The target is the alkylated DNA repair dioxygenase alkB from Pithoviruses, or possibly one domain of it.

Target sequence: MSLLTIPIQTEESRLIVVKEYTNDIYEEVRTLVVDKQPIIYIMGKECRQRRDVGFYSDESKGYKYSGAFMASRPLTPFLKDLLFQVNHSLETNFNGILVNIYRTGEDYLSAHSDNEDSLDKNKKMVAGLSYGATRKFRIRNKETRKIILDVEQEPGTLIVMEGNFQTEFLHEIPVQKKIKEERISLTFRHHLE

Starting minibinder sequence: FNIERFIKFVIELLKMFSPKFQRQAIEEVREIFKDDPDVSPEELEEMIRTLERAAREINRARQ

This is the structural model for those sequences.
Amino acid sequence: MSLLTIPIQTEESRLIVVKEYTNDIYEEVRTLVVDKQPIIYIMGKECRQRRDVGFYSDESKGYKYSGAFMASRPLTPFLKDLLFQVNHSLETNFNGILVNIYRTGEDYLSAHSDNEDSLDKNKKMVAGLSYGATRKFRIRNKETRKIILDVEQEPGTLIVMEGNFQTEFLHEIPVQKKIKEERISLTFRHHLE
Amino acid sequence: FNIERFIKFVIELLKMFSPKFQRQAIEEVREIFKDDPDVSPEELEEMIRTLERAAREINRARQ
Repeated sequence: MSLLTIPIQTEESRLIVVKEYTNDIYEEVRTLVVDKQPIIYIMGKECRQRRDVGFYSDESKGYKYSGAFMASRPLTPFLKDLLFQVNHSLETNFNGILVNIYRTGEDYLSAHSDNEDSLDKNKKMVAGLSYGATRKFRIRNKETRKIILDVEQEPGTLIVMEGNFQTEFLHEIPVQKKIKEERISLTFRHHLE
Repeated sequence: FNIERFIKFVIELLKMFSPKFQRQAIEEVREIFKDDPDVSPEELEEMIRTLERAAREINRARQ
């Protein structure tokens, strides 16, 4: 099983996958406070997100997603340590951690690119860690919408979307109905405020 | 693509890995760049030697 791969590499974009970046710290991550299936607006209609969501940052007030505002919570000491580790490894200064809890394989995140106005357009790197159940991290070509790659994101796997990745590709967490266990992801991003 | 920055990232990974995983990661760097037209065979071998030296120093510091 490969520990370090670059399964997508274009002229402007790269996907880096590192397995065993951390141990499975699910028991620590599951204690993080989140909002249960927060409300969003899709084409003017009120919808519940198909996952639980939290946002942690000492520098950002929050972010807008699908017509709703997700306010930040202060970084916990645990998240400060993890943020420092990830920033040191990637030689960057992420300042926001998005927590997504997929209670079972019925929970999902539809294909999208990270393009919120609150994100720093000059610091496009996005990194993600996953814990608990292994779920597919699916990448699609943005124009054709065809699946390019499914990454089996095992606990402690770091994924790094680098360069113009959000312009060229979509990513998603598809439904996997046979999975009954919880997955928690931590997404590291650069926020303006 | 900044190779120096990528090598620094791999060194940070080696700091977290066992000697067995370090050897595996270093071989995976070779596989990543073996067919890369922007990386000469000489550059690749220098990258590998740099990573192997880093792994030895990391393991010595753990002793």

None of these binders has been made or assayed, so every structure and every effect on binding is a prediction.

## Variant 1: position 16

What happens with M to E at position 16, where the methionine in the binder's first helix rests against target Y21?

Result: The calculation strongly disfavors the mutation and finds no reliable binding arrangement. A likely reason is that a charged carboxylate is costly to pull out of water and place against an aromatic ring. The starting design is kept.

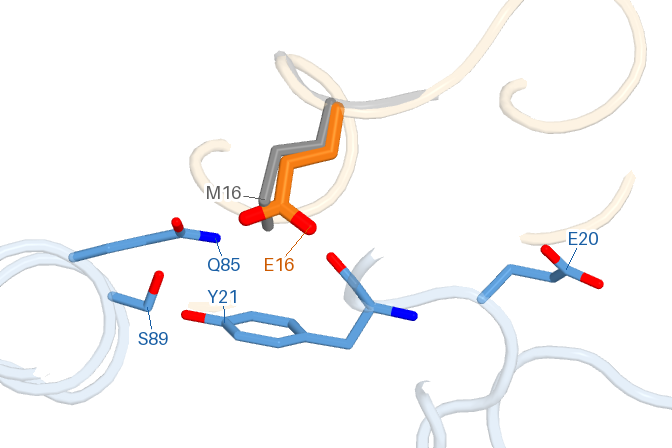
M to E at position 16, overlaid on the earlier pose, with the old side chain gray, the new one orange, and target E20, Y21, Q85 and S89 blue. Throughout, dashed lines are the polar contacts of just the one model drawn; the text follows the consensus of the predictions, so the two can differ.

## Variant 2: position 5

Binder R5, in the first helix, hydrogen bonds to the backbone of target L90 and E91 and forms a salt bridge with E91. What does R to E at position 5 do?

Result: Predicted binding is much weaker, and the binder cannot be placed with confidence. Glutamate cannot donate arginine's hydrogen bonds, and its negative charge probably repels target E91. R5 stays.

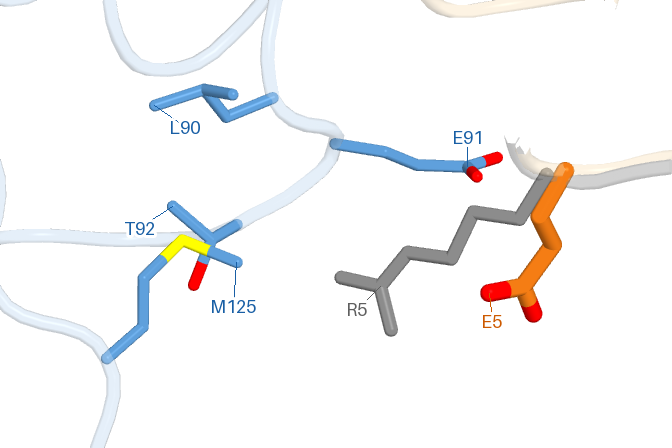
R to E at position 5, overlaid on the earlier pose near target L90, E91, T92 and M125.

## Variant 3: position 21

In the second helix, binder F21 lies against target L3 and E20. How does F to M at position 21 fare?

Result: The mutation is predicted to stabilize the complex, and this becomes the best design so far. M21 touches the same target residues, while binder I32 loses contact with target L4. A flexible chain may fit here more easily than a rigid ring, though the contacts alone do not explain the gain.

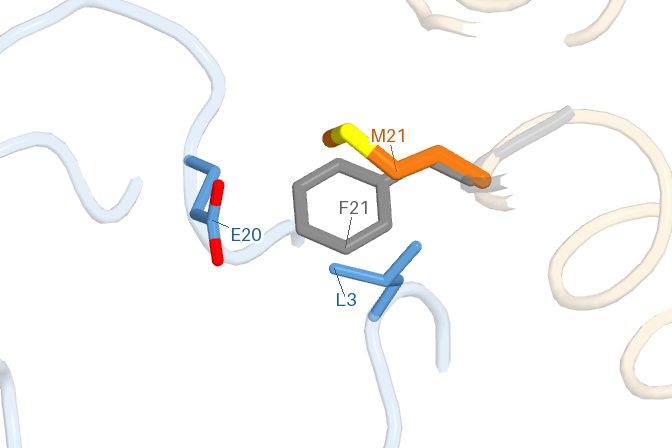
F to M at position 21, beside target L3 and E20.

## Variant 4: position 5

With M21 in place, binder R5 still hydrogen bonds to the backbone of target L90 and E91. What follows from R to N at position 5?

Result: This is expected to hurt badly, and no dependable model of the complex emerges. Asparagine can donate hydrogen bonds, but it is uncharged and probably too short to reach the same backbone atoms. The arginine is retained.

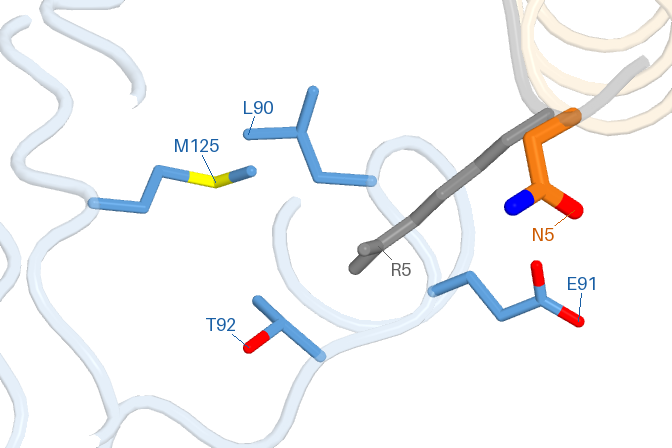
R to N at position 5, superimposed on the earlier pose with target L90, E91, T92 and M125.

## Variant 5: position 32

What is the effect of I to W at position 32, a site in the binder's second helix that touches target I6?

Result: The complex is predicted to be greatly destabilized, so I32 stays. Tryptophan still meets target I6, and binder K8 and F17 gain contacts with target E91 and L3, respectively. However, binder F6 loses target L4, M21 loses target E20, and Q24 loses its hydrogen bond to the backbone of target M1. The bulky ring seems to shift how the whole binder sits.

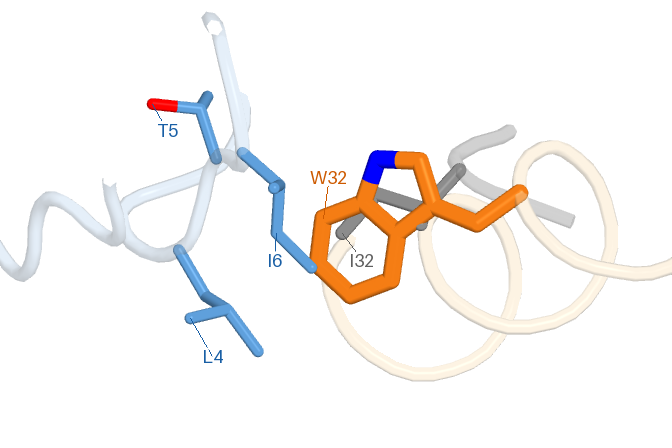
I to W at position 32, next to target L4, T5 and I6.

## Variant 6: position 16

Binder M16 leans on the ring of target Y21. How does the design respond to M to F at position 16?

Result: Predicted binding is weaker, and the mutation is dropped. F16 keeps the contact with target Y21 and adds one with Q85, so the contacts give no clear cause. Perhaps the broad, stiff ring settles less comfortably here than a nonaromatic chain.

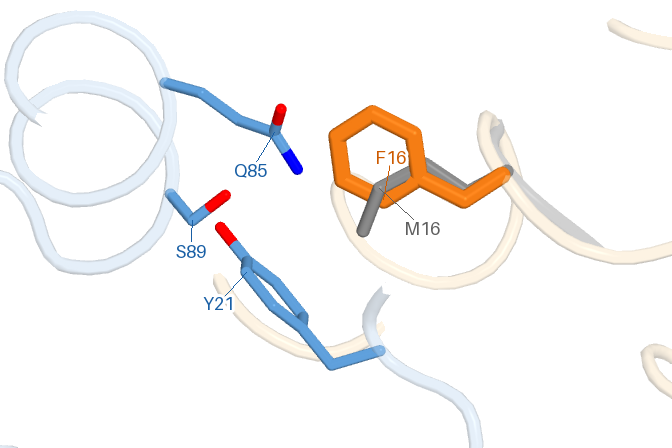
M to F at position 16, with target Y21, Q85 and S89.

## Variant 7: position 6

Binder F6, in the first helix, sits on a hydrophobic patch made by target L4, I6 and I16. What comes of F to I at position 6?

Result: The calculation disfavors it, and F6 remains. The isoleucine only grazes target R14. Binder F1 gains a backbone hydrogen bond to target R14 and contacts with target I16 and M125, but these apparently do not make up for a side chain that no longer reaches the patch.

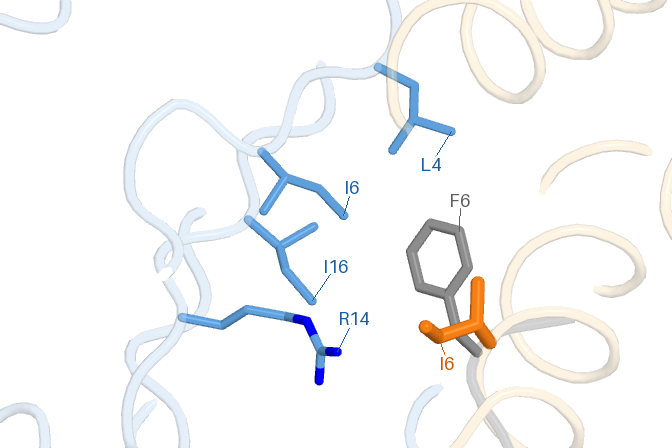
F to I at binder position 6, among target L4, I6, R14 and I16.

## Variant 8: position 5

What about R to A at position 5, which puts a methyl group in place of the side chain that hydrogen bonds to the backbone of target L90 and E91?

Result: Alanine is heavily disfavored by the calculation, which leaves the binder's placement uncertain, so R5 is kept. Together with the glutamate and asparagine variants, this suggests that the site depends on arginine's combination of reach, hydrogen bond donors and positive charge.

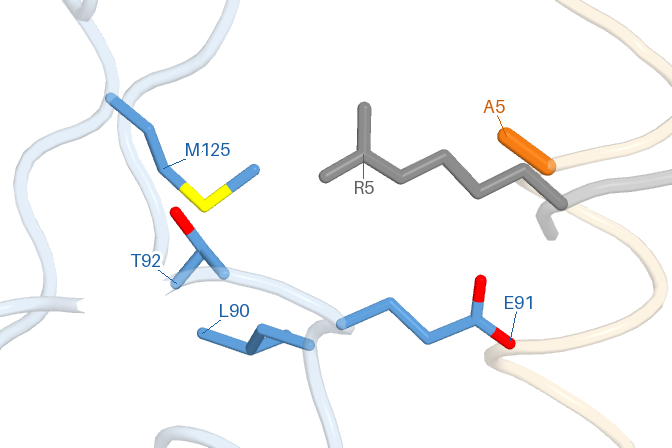
R to A at position 5, near target L90, E91, T92 and M125.

## Variant 9: position 25

Binder A25, in the second helix, makes only glancing contact with target L4. What does A to V at position 25 bring?

Result: Predicted binding is stronger, and V25 joins M21 in the best design so far. Valine presses against target L3 and L4, and binder I32 regains its contact with target L4. The added methyl groups probably fill space beside these leucines and bury more nonpolar surface.

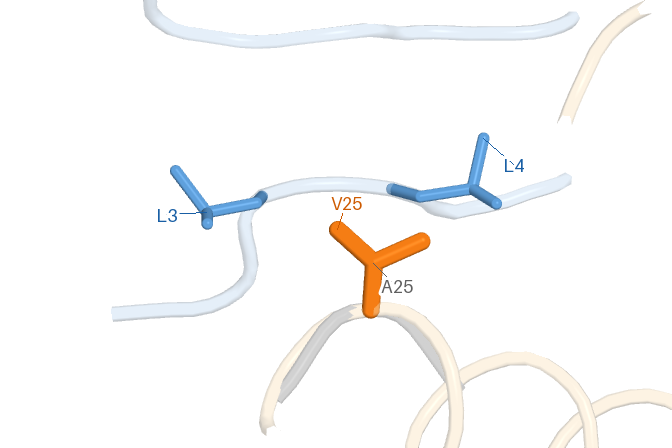
A to V at position 25, facing target L3 and L4.

## Variant 10: position 16

How does M to L at position 16 turn out, given that the methionine contacts target Y21?

Result: Predicted binding is essentially unchanged, and the design keeps M16. Leucine touches target Y21 as methionine does. Set beside glutamate and phenylalanine, it points to a preference for a medium-sized, nonaromatic hydrophobic side chain, with no special need for sulfur.

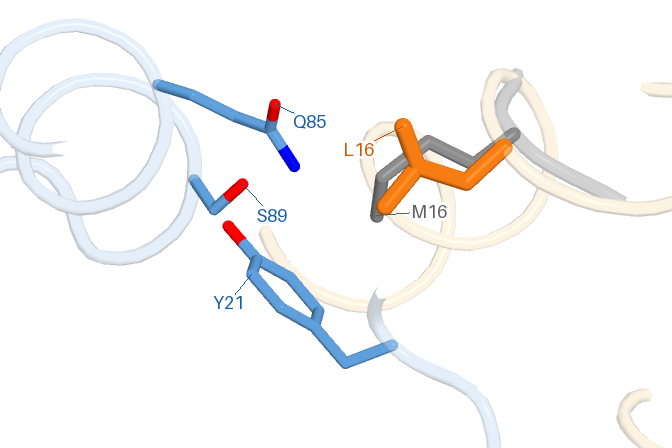
M to L at position 16, beside target Y21, Q85 and S89.

## Variant 11: position 9

Binder F9 projects from the first helix onto target V18, S89 and L90. What happens with F to D at position 9?

Result: The mutation is predicted to destabilize the complex severely, leaving no trustworthy bound structure. Aspartate removes a large nonpolar surface and would put a charge next to target V18 and L90, either of which could account for the loss. F9 stays.

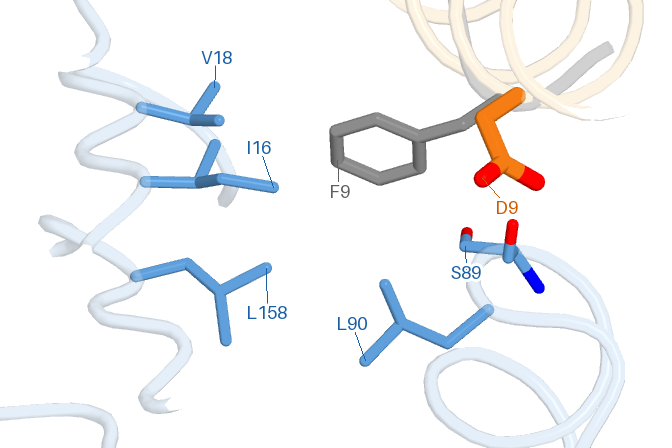
F to D at position 9, overlaid on the earlier pose among target I16, V18, S89, L90 and L158.

## Variant 12: position 32

Binder I32 now touches both L4 and I6 of the target. How does I to T at position 32 fare?

Result: Predicted binding is far weaker, so isoleucine is retained. Threonine holds on to target I6 but not L4. Binder F9, L13 and F17 pick up contacts with target L158, L4 and L3, respectively, while R5 and Q24 lose hydrogen bonds to the target backbone at L90 and M1, and M21 parts from target E20. Since both a smaller polar residue and a much larger aromatic one are disfavored, the site seems to need a closely fitted hydrophobic group.

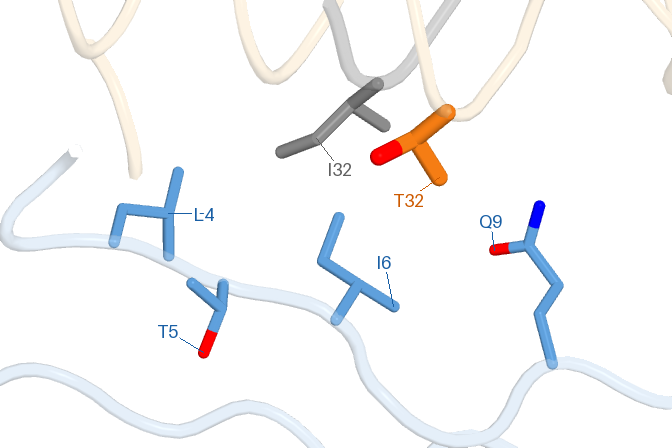
I to T at position 32, with target L4, T5, I6 and Q9.

## Variant 13: position 13

What is the effect of L to E at position 13, where the leucine in the binder's first helix nestles against target V18 and Y21?

Result: The change is expected to hurt a great deal, and the calculation settles on no convincing complex. As at binder positions 9 and 16, the likely problem is an acidic group on a face that buries nonpolar surface. L13 is kept.

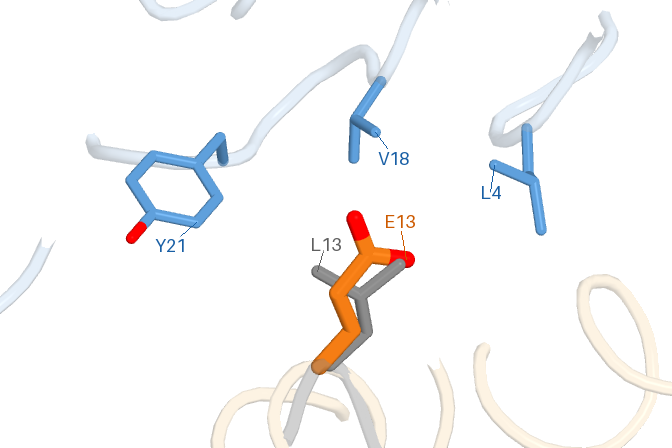
L to E at position 13, superimposed on the earlier pose near target L4, V18 and Y21.

## Variant 14: position 28

Binder E28, in the second helix, touches target S2 and L3 and hydrogen bonds to the backbone of target L3 and L4. What does E to D at position 28 do?

Result: The calculation favors it, and D28 is carried forward with M21 and V25. Aspartate keeps the backbone hydrogen bonds and lies against target S2 and L4. Binder Q24 trades its hydrogen bond to target M1 for packing against M1 and S2, and binder R5 recovers its salt bridge with target E91. The shorter side chain may hold the same backbone while giving up less freedom of movement.

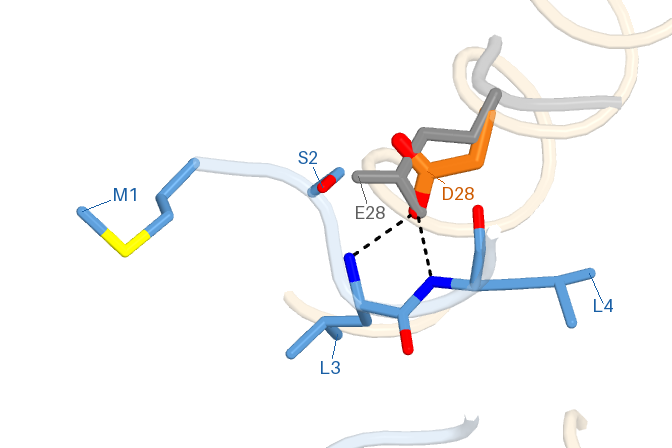
E to D at position 28, alongside target M1, S2, L3 and L4.

## Variant 15: position 6

In the best design so far, binder F6 rests on target I6. What follows from F to R at position 6?

Result: The mutation is predicted to destabilize the complex and is not adopted. The arginine ends up close to target R14, and binder R5 loses its hydrogen bond to the backbone of target E91. Repulsion between positive charges may contribute, along with the loss of hydrophobic contact also seen with isoleucine here.

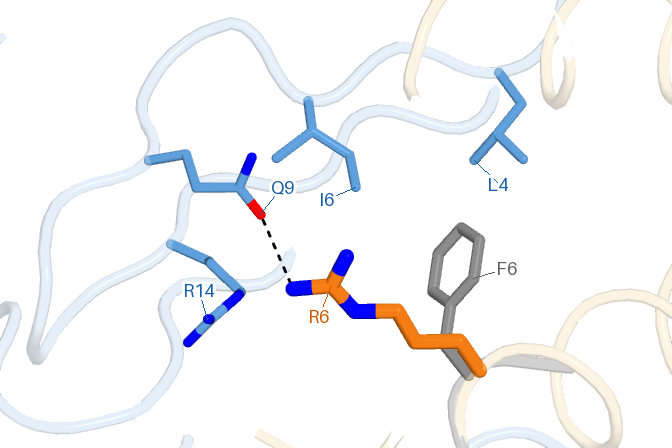
F to R at position 6, near target L4, I6, Q9 and R14.

## Variant 16: position 28

Binder D28 contacts target S2 and L4 and hydrogen bonds to the backbone of target L3 and L4. How does the design respond to D to L at position 28?

Result: Predicted binding is sharply weaker, with no well-defined position for the binder. Leucine resembles aspartate in shape but cannot accept hydrogen bonds through its side chain, so it probably leaves the target's backbone NH groups without a partner. D28 remains.

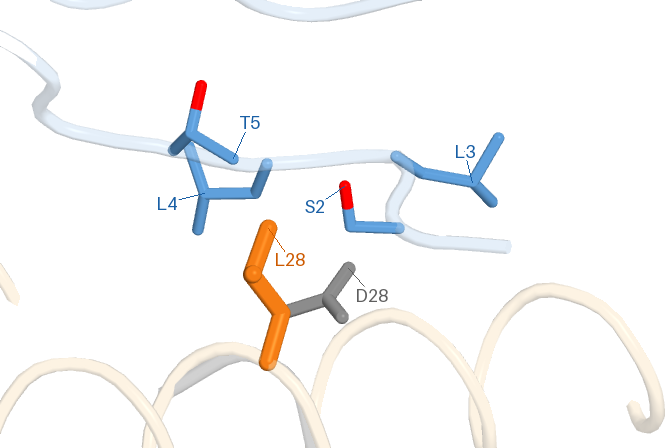
D to L at position 28, overlaid on the earlier pose with target S2, L3, L4 and T5.

## Variant 17: position 1

Binder F1 sits in a loop at the start of the chain and touches target R14. What comes of F to L at position 1?

Result: The calculation has no clear preference, so F1 stays. Leucine also lies against target R14, which suggests that this contact does not require an aromatic ring.

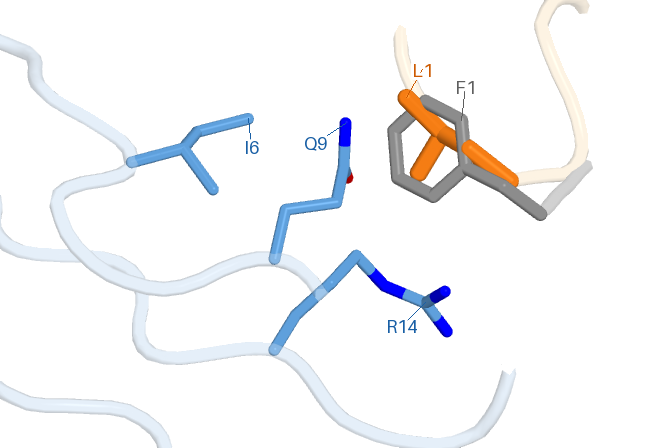
F to L at position 1, with target I6, Q9 and R14.

## Variant 18: position 1

What about F to S at position 1, which replaces the ring lying against target R14 with a small polar group?

Result: This is expected neither to help nor to hurt appreciably, and F1 is again kept. Serine makes no lasting contact with the target, and binder E12 stops packing against target H88. Position 1 appears to contribute little to predicted binding.

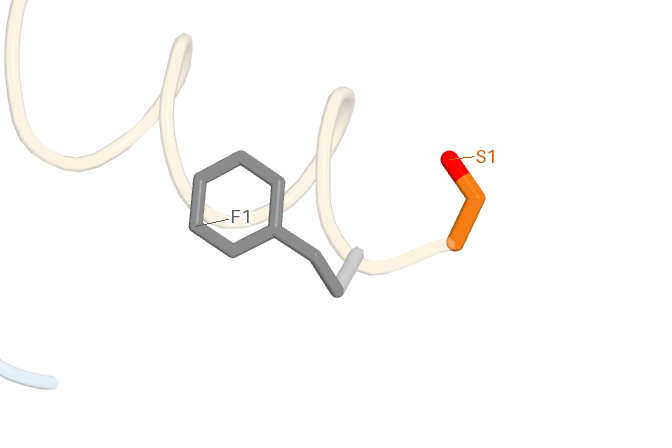
F to S at position 1, with the earlier binder overlaid on the new pose and no target residue near enough to be drawn.

## Which design is best overall?

Variant 14 is the best, combining F to M at position 21, A to V at position 25 and E to D at position 28. Its predicted binding is much stronger than that of the starting design, and its interface is modelled with confidence.

Final sequence: FNIERFIKFVIELLKMFSPKMQRQVIEDVREIFKDDPDVSPEELEEMIRTLERAAREINRARQ

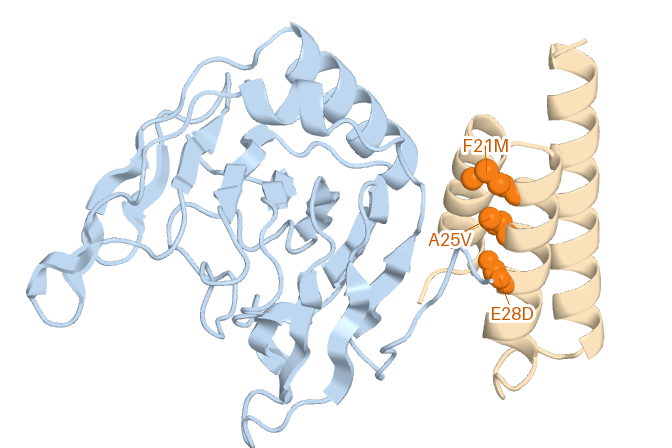
The whole final complex, with the target pale blue, the binder pale orange and the side chains that differ from the start shown as orange spheres.

## What does this target want from a binder?

The predictions favor a hydrophobic face supported by polar anchors to the target's backbone. One anchor is arginine at binder position 5, which reaches target L90 and E91. The other is a carboxylate at position 28, preferably aspartate, which holds the backbone of target L3 and L4.

On the binder's first helix, they favor F6 against target I6, F9 against target V18, S89 and L90, L13 against target L4, V18 and Y21, and methionine or leucine at position 16 against target Y21. On the second helix, they favor moderately sized nonpolar side chains along the target's stretch from L3 to I6: methionine at 21, valine at 25 and isoleucine at 32. Position 1 accepts phenylalanine, leucine or serine about equally.

The predictions argue against acidic residues at positions 9, 13 and 16, against glutamate, asparagine or alanine at 5, and against leucine at 28. They also disfavor giving up hydrophobic contact, as with isoleucine or arginine at 6 and threonine at 32. Added bulk is expected to help only where it fits: valine at 25 is favored, while phenylalanine at 16 and especially tryptophan at 32 are disfavored.